Side-chain swaps in a minibinder against a Clostridium tetratricopeptide repeat protein

The target, a tetratricopeptide repeat protein from Clostridium: MAKLDLSAIYIEKKEYEKAQEILDKIPENYVDKKIQQALLFENRGEYDKSYGIYESKLWKSSHEILAALSFIINLLYKENKFNEAEEYVEFSKKVIELFDFGEYYKYQLDLSLAKEKYDKEKAIEIIIKLVSEASSMNNTMKSKLYSHMKFNLNSSISKDKYEKMVKEAIKKDKNLDFIKNDYRIKSLLI

The starting binder, 64 residues long: MREALMMILLNLGGSSAAKTLMRRLMANDDASDDEFREILQELIDDLDSDDISEYIRDMWDAFD

The site mixes hydrophobic patches with charged residues. The binder's first helix lies along target Trp59, His63, Tyr105 and Met137, and its second rests on target Ala67 and Phe71. Its fourth runs from target Glu168 and Met165 past Lys161 to the loop carrying Phe151 and Asn152. All structures and outcomes here are predictions, untested by experiment. Every swap is in the binder, and each mutant is built on and compared with the current lead, initially the starting design.

1. Leucine 12 to proline with aspartate 48 to tyrosine is computed to be strongly unfavorable. Leu12 had rested on target Met165, and Asp48 had a backbone hydrogen bond to target Lys172. The mutant cannot be placed reliably, so its contacts are unknown. Proline may disrupt the first helix, but the tyrosine could also contribute.

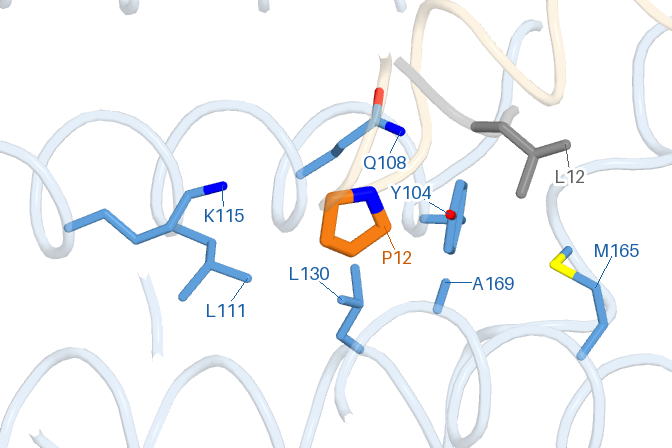
Leucine 12 to proline, laid onto the earlier pose near target Met165, with the old side chain gray, the new one orange and target residues blue. The close-ups each come from a single predicted structure, whose polar contacts are dashed; some don't hold up in repeat predictions, and the text doesn't count them.

2. Asparagine 11 to alanine with glycine 13 to leucine is computed to be favorable, and becomes the current lead. Ala11 gives up a hydrogen bond to target Tyr105 but keeps the backbone bonds to Tyr104 and Gln108, while binder Leu10 gains packing against target Phe101 and Tyr105. Leu13, in a loop, only grazes the target. The smaller residue at 11 may let the helix settle closer, though neither swap is tested alone.

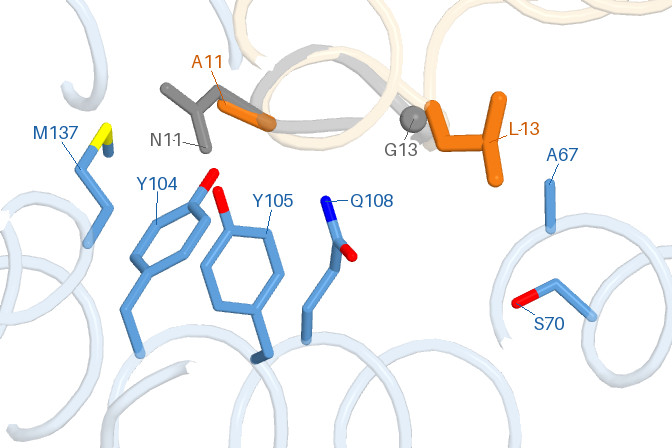
Asparagine 11 to alanine and glycine 13 to leucine, near target Ala67, Tyr105 and Gln108.

3. Glutamate 3 to arginine, aspartate 48 to isoleucine, glutamate 54 to leucine and methionine 59 to leucine are together computed to be very unfavorable. Arg3 adds a hydrogen bond to target Ser56, and Ile48 keeps its backbone bond. In the fourth helix, however, position 54 loses its salt bridge to target Lys161 and position 59 leaves target Tyr162, plausibly loosening that side.

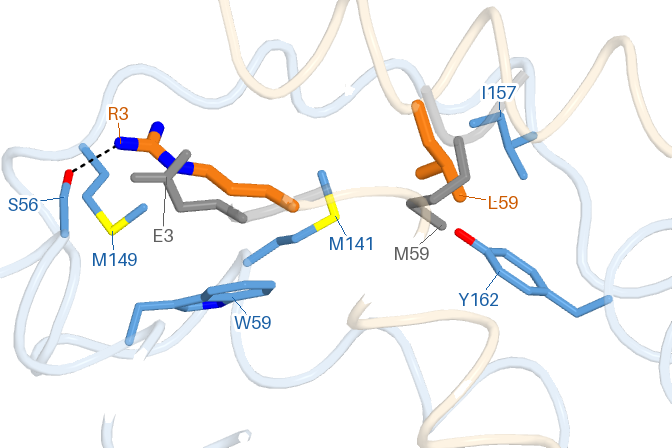
Glutamate 3 to arginine and methionine 59 to leucine, with target Ser56, Trp59, Ile157 and Tyr162.

4. Swapping arginine 23 to aspartate, methionine 26 to isoleucine, aspartate 29 to glutamate and leucine 47 to glutamine is computed to be highly unfavorable. The short Asp23 hardly reaches target Phe71, and Glu29, despite keeping the charge, loses the salt bridge to target Lys60. Positions 26 and 47 hold their contacts, but the binder loop at 48 and 49 sheds two hydrogen bonds to the target. Any of these losses could matter.

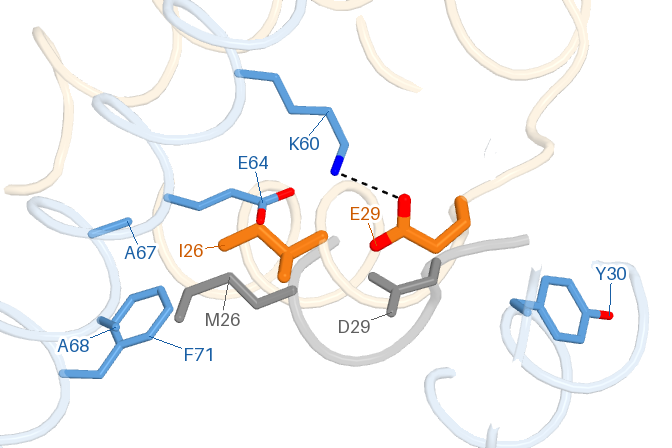
Methionine 26 to isoleucine and aspartate 29 to glutamate, near target Lys60 and Glu64.

5. Methionine 6 to leucine, aspartate 30 to asparagine and leucine 47 to phenylalanine are computed to be favorable, and all three carry forward. Leu6 stays against target Lys60 and His63 while leaving Glu64, and binder Asn30 keeps a backbone bond to target Asn29. Phe47, in the third helix, adds packing on target Lys172. These modest changes do not single out a cause.

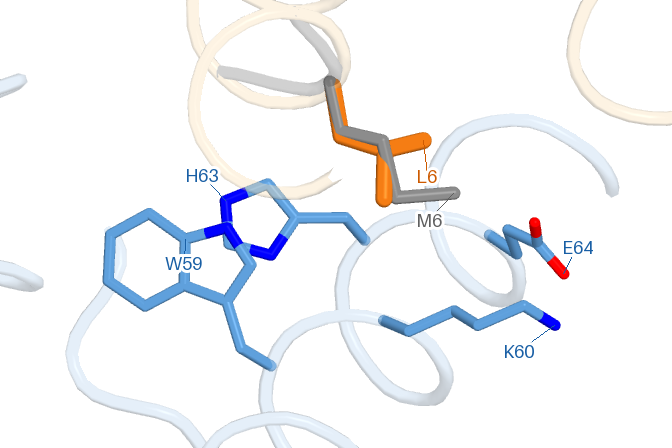
Methionine 6 to leucine, beside target Lys60, His63 and Glu64.

6. For arginine 2 to tyrosine, aspartate 51 to alanine and tyrosine 55 to tryptophan, the effect is computed to be neutral, so the current lead stands. Tyr2 gains a hydrogen bond to target Glu64. Ala51 removes a like charge near target Glu168, but also the packing there, and Trp55 covers the same patch as the tyrosine. Gains and losses may cancel.

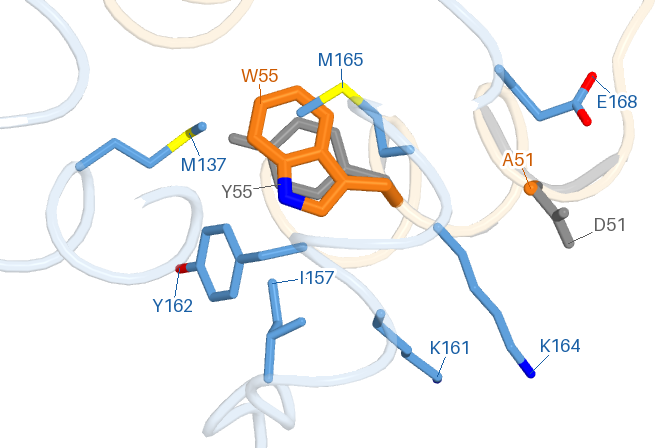
Tyrosine 55 to tryptophan and aspartate 51 to alanine, with target Met137, Tyr162, Met165 and Glu168.

7. Glutamate 3 to aspartate, leucine 6 to tyrosine and isoleucine 52 to leucine are computed to be sharply unfavorable. Tyr6 hydrogen-bonds to target Glu64, but binder Arg2 comes off target Lys60. Asp3 no longer reaches target Ser56, and Leu52 trades target Glu168 and Ala169 for Met165. Side-chain length and branching may matter even where the chemistry is conserved.

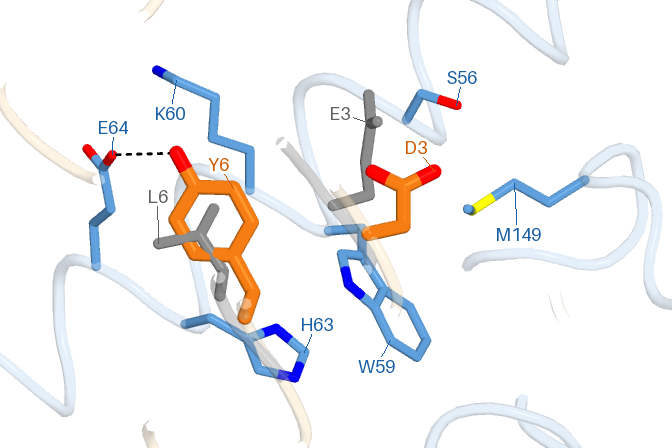
Glutamate 3 to aspartate and leucine 6 to tyrosine, near target Trp59, Lys60 and Glu64.

8. The mutant with leucine 10 to proline, asparagine 30 to arginine and aspartate 58 to leucine is computed to be strongly unfavorable. Leu10 had filled a pocket of target His63, Leu66, Ala67, Phe101 and Tyr105. Proline reaches only the last of these and probably strains the helix. Leu58 also forfeits a salt bridge to target Lys161, while binder Arg30 shifts to target Tyr30.

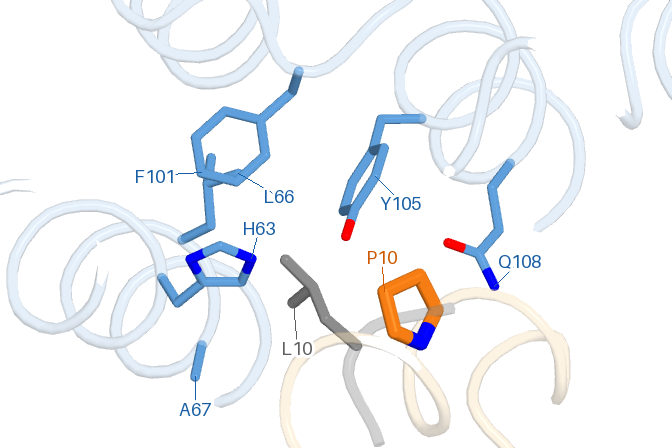
Leucine 10 to proline, among target His63, Leu66, Phe101 and Tyr105.

9. Methionine 7 to proline with arginine 23 to lysine is computed to make little difference, and is not kept. Pro7 stays on target Trp59 and exchanges Met141 for His63, while Lys23 is long enough to lie on target Phe71. The contacts do not explain why the first helix tolerates proline here.

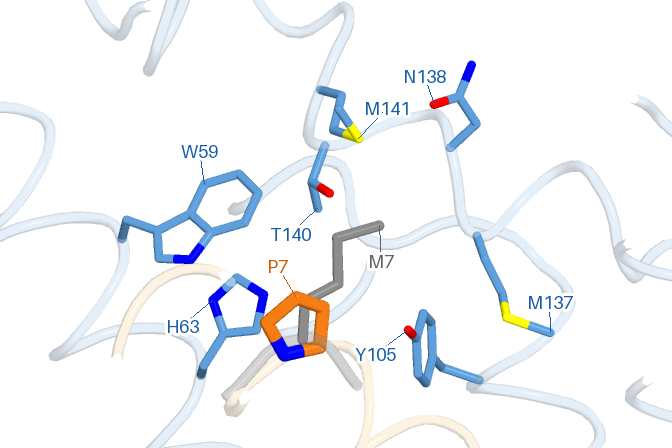
Methionine 7 to proline, near target Trp59, His63 and Met141.

10. Leucine 6 to tyrosine, serine 49 to valine and tyrosine 55 to alanine are computed to be unfavorable by a wide margin. Val49 lacks the hydroxyl that bonded to target Glu168, and Ala55 loses target Met137 and Tyr162, keeping only Met165. Tyr6 again bonds to target Glu64 as binder Arg2 leaves target Lys60, hinting that the ring displaces its neighbor.

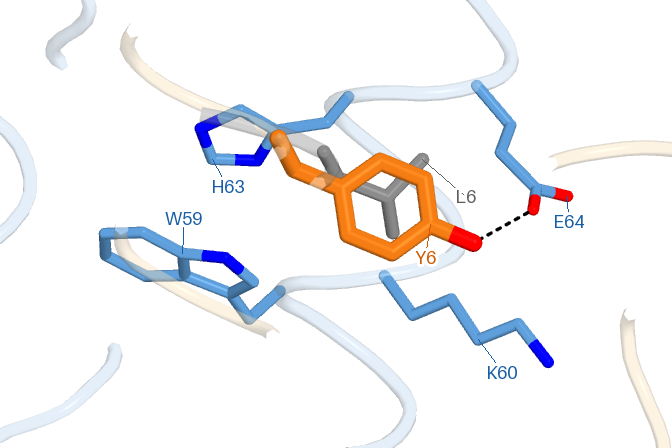
Leucine 6 to tyrosine, beside target Lys60, His63 and Glu64.

11. Combining leucine 6 to valine, leucine 10 to serine, alanine 11 to tryptophan and aspartate 29 to isoleucine is computed to be very unfavorable. No trustworthy model of the complex emerges. Judging from the old contacts, serine would underfill the pocket at 10, tryptophan could crowd the close backbone approach at 11, and isoleucine cannot form the salt bridge to target Lys60.

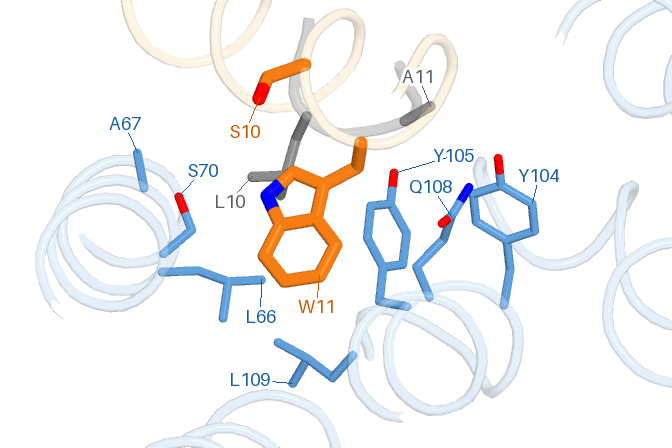
Alanine 11 to tryptophan and leucine 10 to serine, with target Leu66, Tyr104, Tyr105 and Gln108.

12. Methionine 7 to phenylalanine, tyrosine 55 to tryptophan, alanine 62 to isoleucine and aspartate 64 to glutamine are computed to be favorable, making this the current lead. Phe7 adds target Met137 to Trp59 and Met141. Ile62 keeps the backbone bond to target Asn152 and newly packs against Met141, Phe151, Leu153 and Ile157. Trp55 has unchanged partners and Gln64 only brushes the target, so added hydrophobic burial at 7 and 62 is the likeliest explanation.

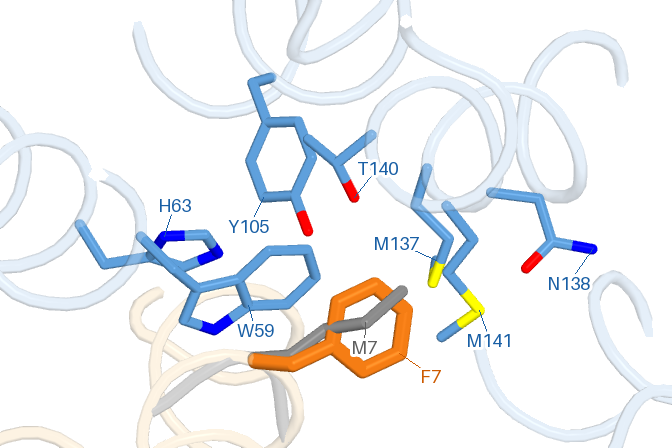
Methionine 7 to phenylalanine, among target Trp59, Met137 and Met141.

13. Arginine 23 to lysine, phenylalanine 47 to tryptophan and phenylalanine 63 to glutamine are computed to be unfavorable. Lys23 holds target Phe71, and Trp47 gains packing on target Ala169 and Lys172. Near the binder's C-terminus, though, the polar Gln63 abandons target Trp59, Met141 and Phe151, which probably outweighs that gain.

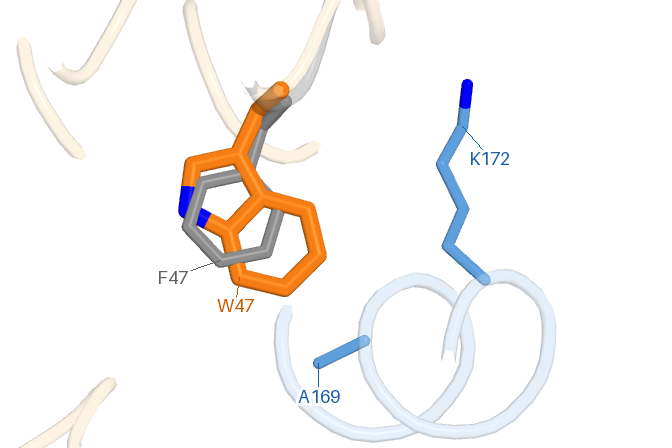
Phenylalanine 47 to tryptophan, beside target Ala169 and Lys172.

14. With leucine 12 to isoleucine, aspartate 58 to glutamine and phenylalanine 63 to threonine, the result is computed to be unfavorable. Ile12 still meets target Met165, but the uncharged Gln58 loses the salt bridge to target Lys161, and Thr63 retains only target Phe151. This again suggests that the ring at 63 matters, without isolating it.

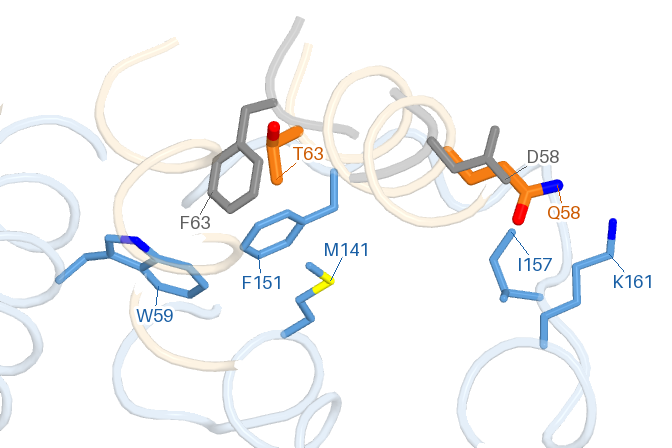
Phenylalanine 63 to threonine and aspartate 58 to glutamine, with target Trp59, Phe151 and Lys161.

15. Phenylalanine 47 to leucine with isoleucine 62 to valine is computed to be about neutral, leaving the current lead in place. Leu47 only skims target Lys172, and Val62 keeps all of isoleucine's partners except target Ile157. A smaller branched residue seems adequate at 62, and the ring at 47 looks dispensable.

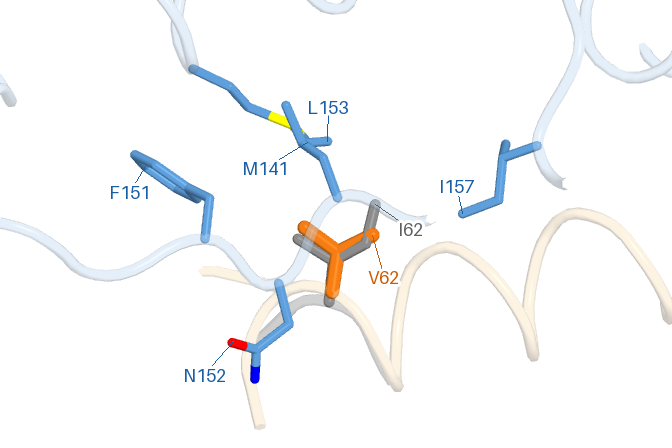
Isoleucine 62 to valine, among target Met141, Phe151, Leu153 and Ile157.

16. Leucine 6 to aspartate, phenylalanine 7 to tyrosine, leucine 10 to phenylalanine and glutamine 64 to asparagine are computed to be unfavorable. Tyr7 adds hydrogen bonds to target Asn138 and the Met137 backbone, but Asp6 leaves target Lys60, Phe10 loses target Ala67, and Asn64 finds no lasting partner. Burying a carboxylate at 6, or fitting a ring at 10, may cost more than the new bonds return.

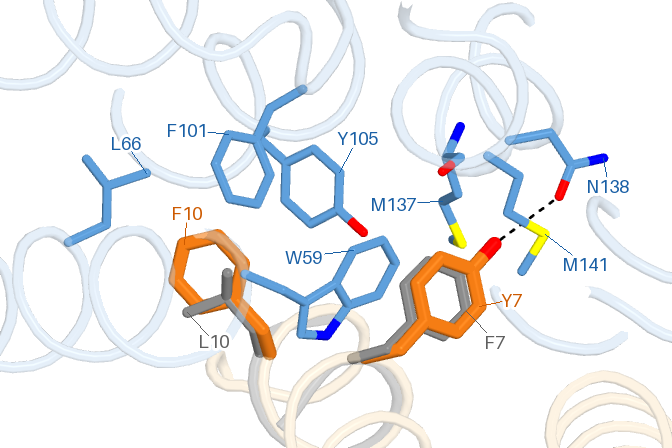
Leucine 10 to phenylalanine and phenylalanine 7 to tyrosine, with target Trp59, Phe101, Tyr105 and Asn138.

The best design is mutant 12, which inherits the swaps of mutants 2 and 5 and is computed to be far more favorable than the start: MREALLFILLALLGSSAAKTLMRRLMANDNASDDEFREILQELIDDFDSDDISEWIRDMWDIFQ

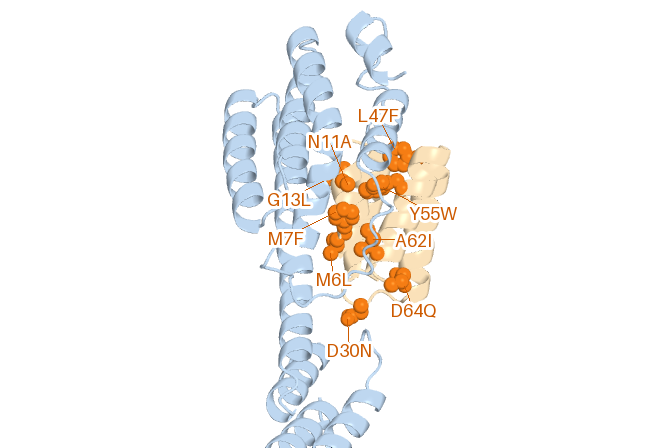
The final complex, with the target pale blue, the binder pale orange and side chains that differ from the start as orange spheres.

Since the swaps came in groups, preferences at single positions are inferences. On the binder's first helix, the predictions favor leucine at 6 against target Lys60 and His63, phenylalanine at 7 among target Trp59, Met137 and Met141, and leucine at 10 in the pocket by target Phe101. A small residue suits 11, where backbone bonds reach target Tyr104 and Gln108. On the fourth helix they favor an aromatic at 55 against target Tyr162, a branched hydrophobic residue at 62 and phenylalanine at 63, the last two against target Met141 and Phe151.

Around this core, the predictions favor a long side chain at 23 over target Phe71, aspartate at 29 for target Lys60, serine at 49 for target Glu168, and acids at 54 and 58 for target Lys161. They argue against proline at 10 or 12, tyrosine or aspartate at 6, a bulky residue at 11, alanine at 55 and polar residues at 63, and against giving up packing for an extra hydrogen bond.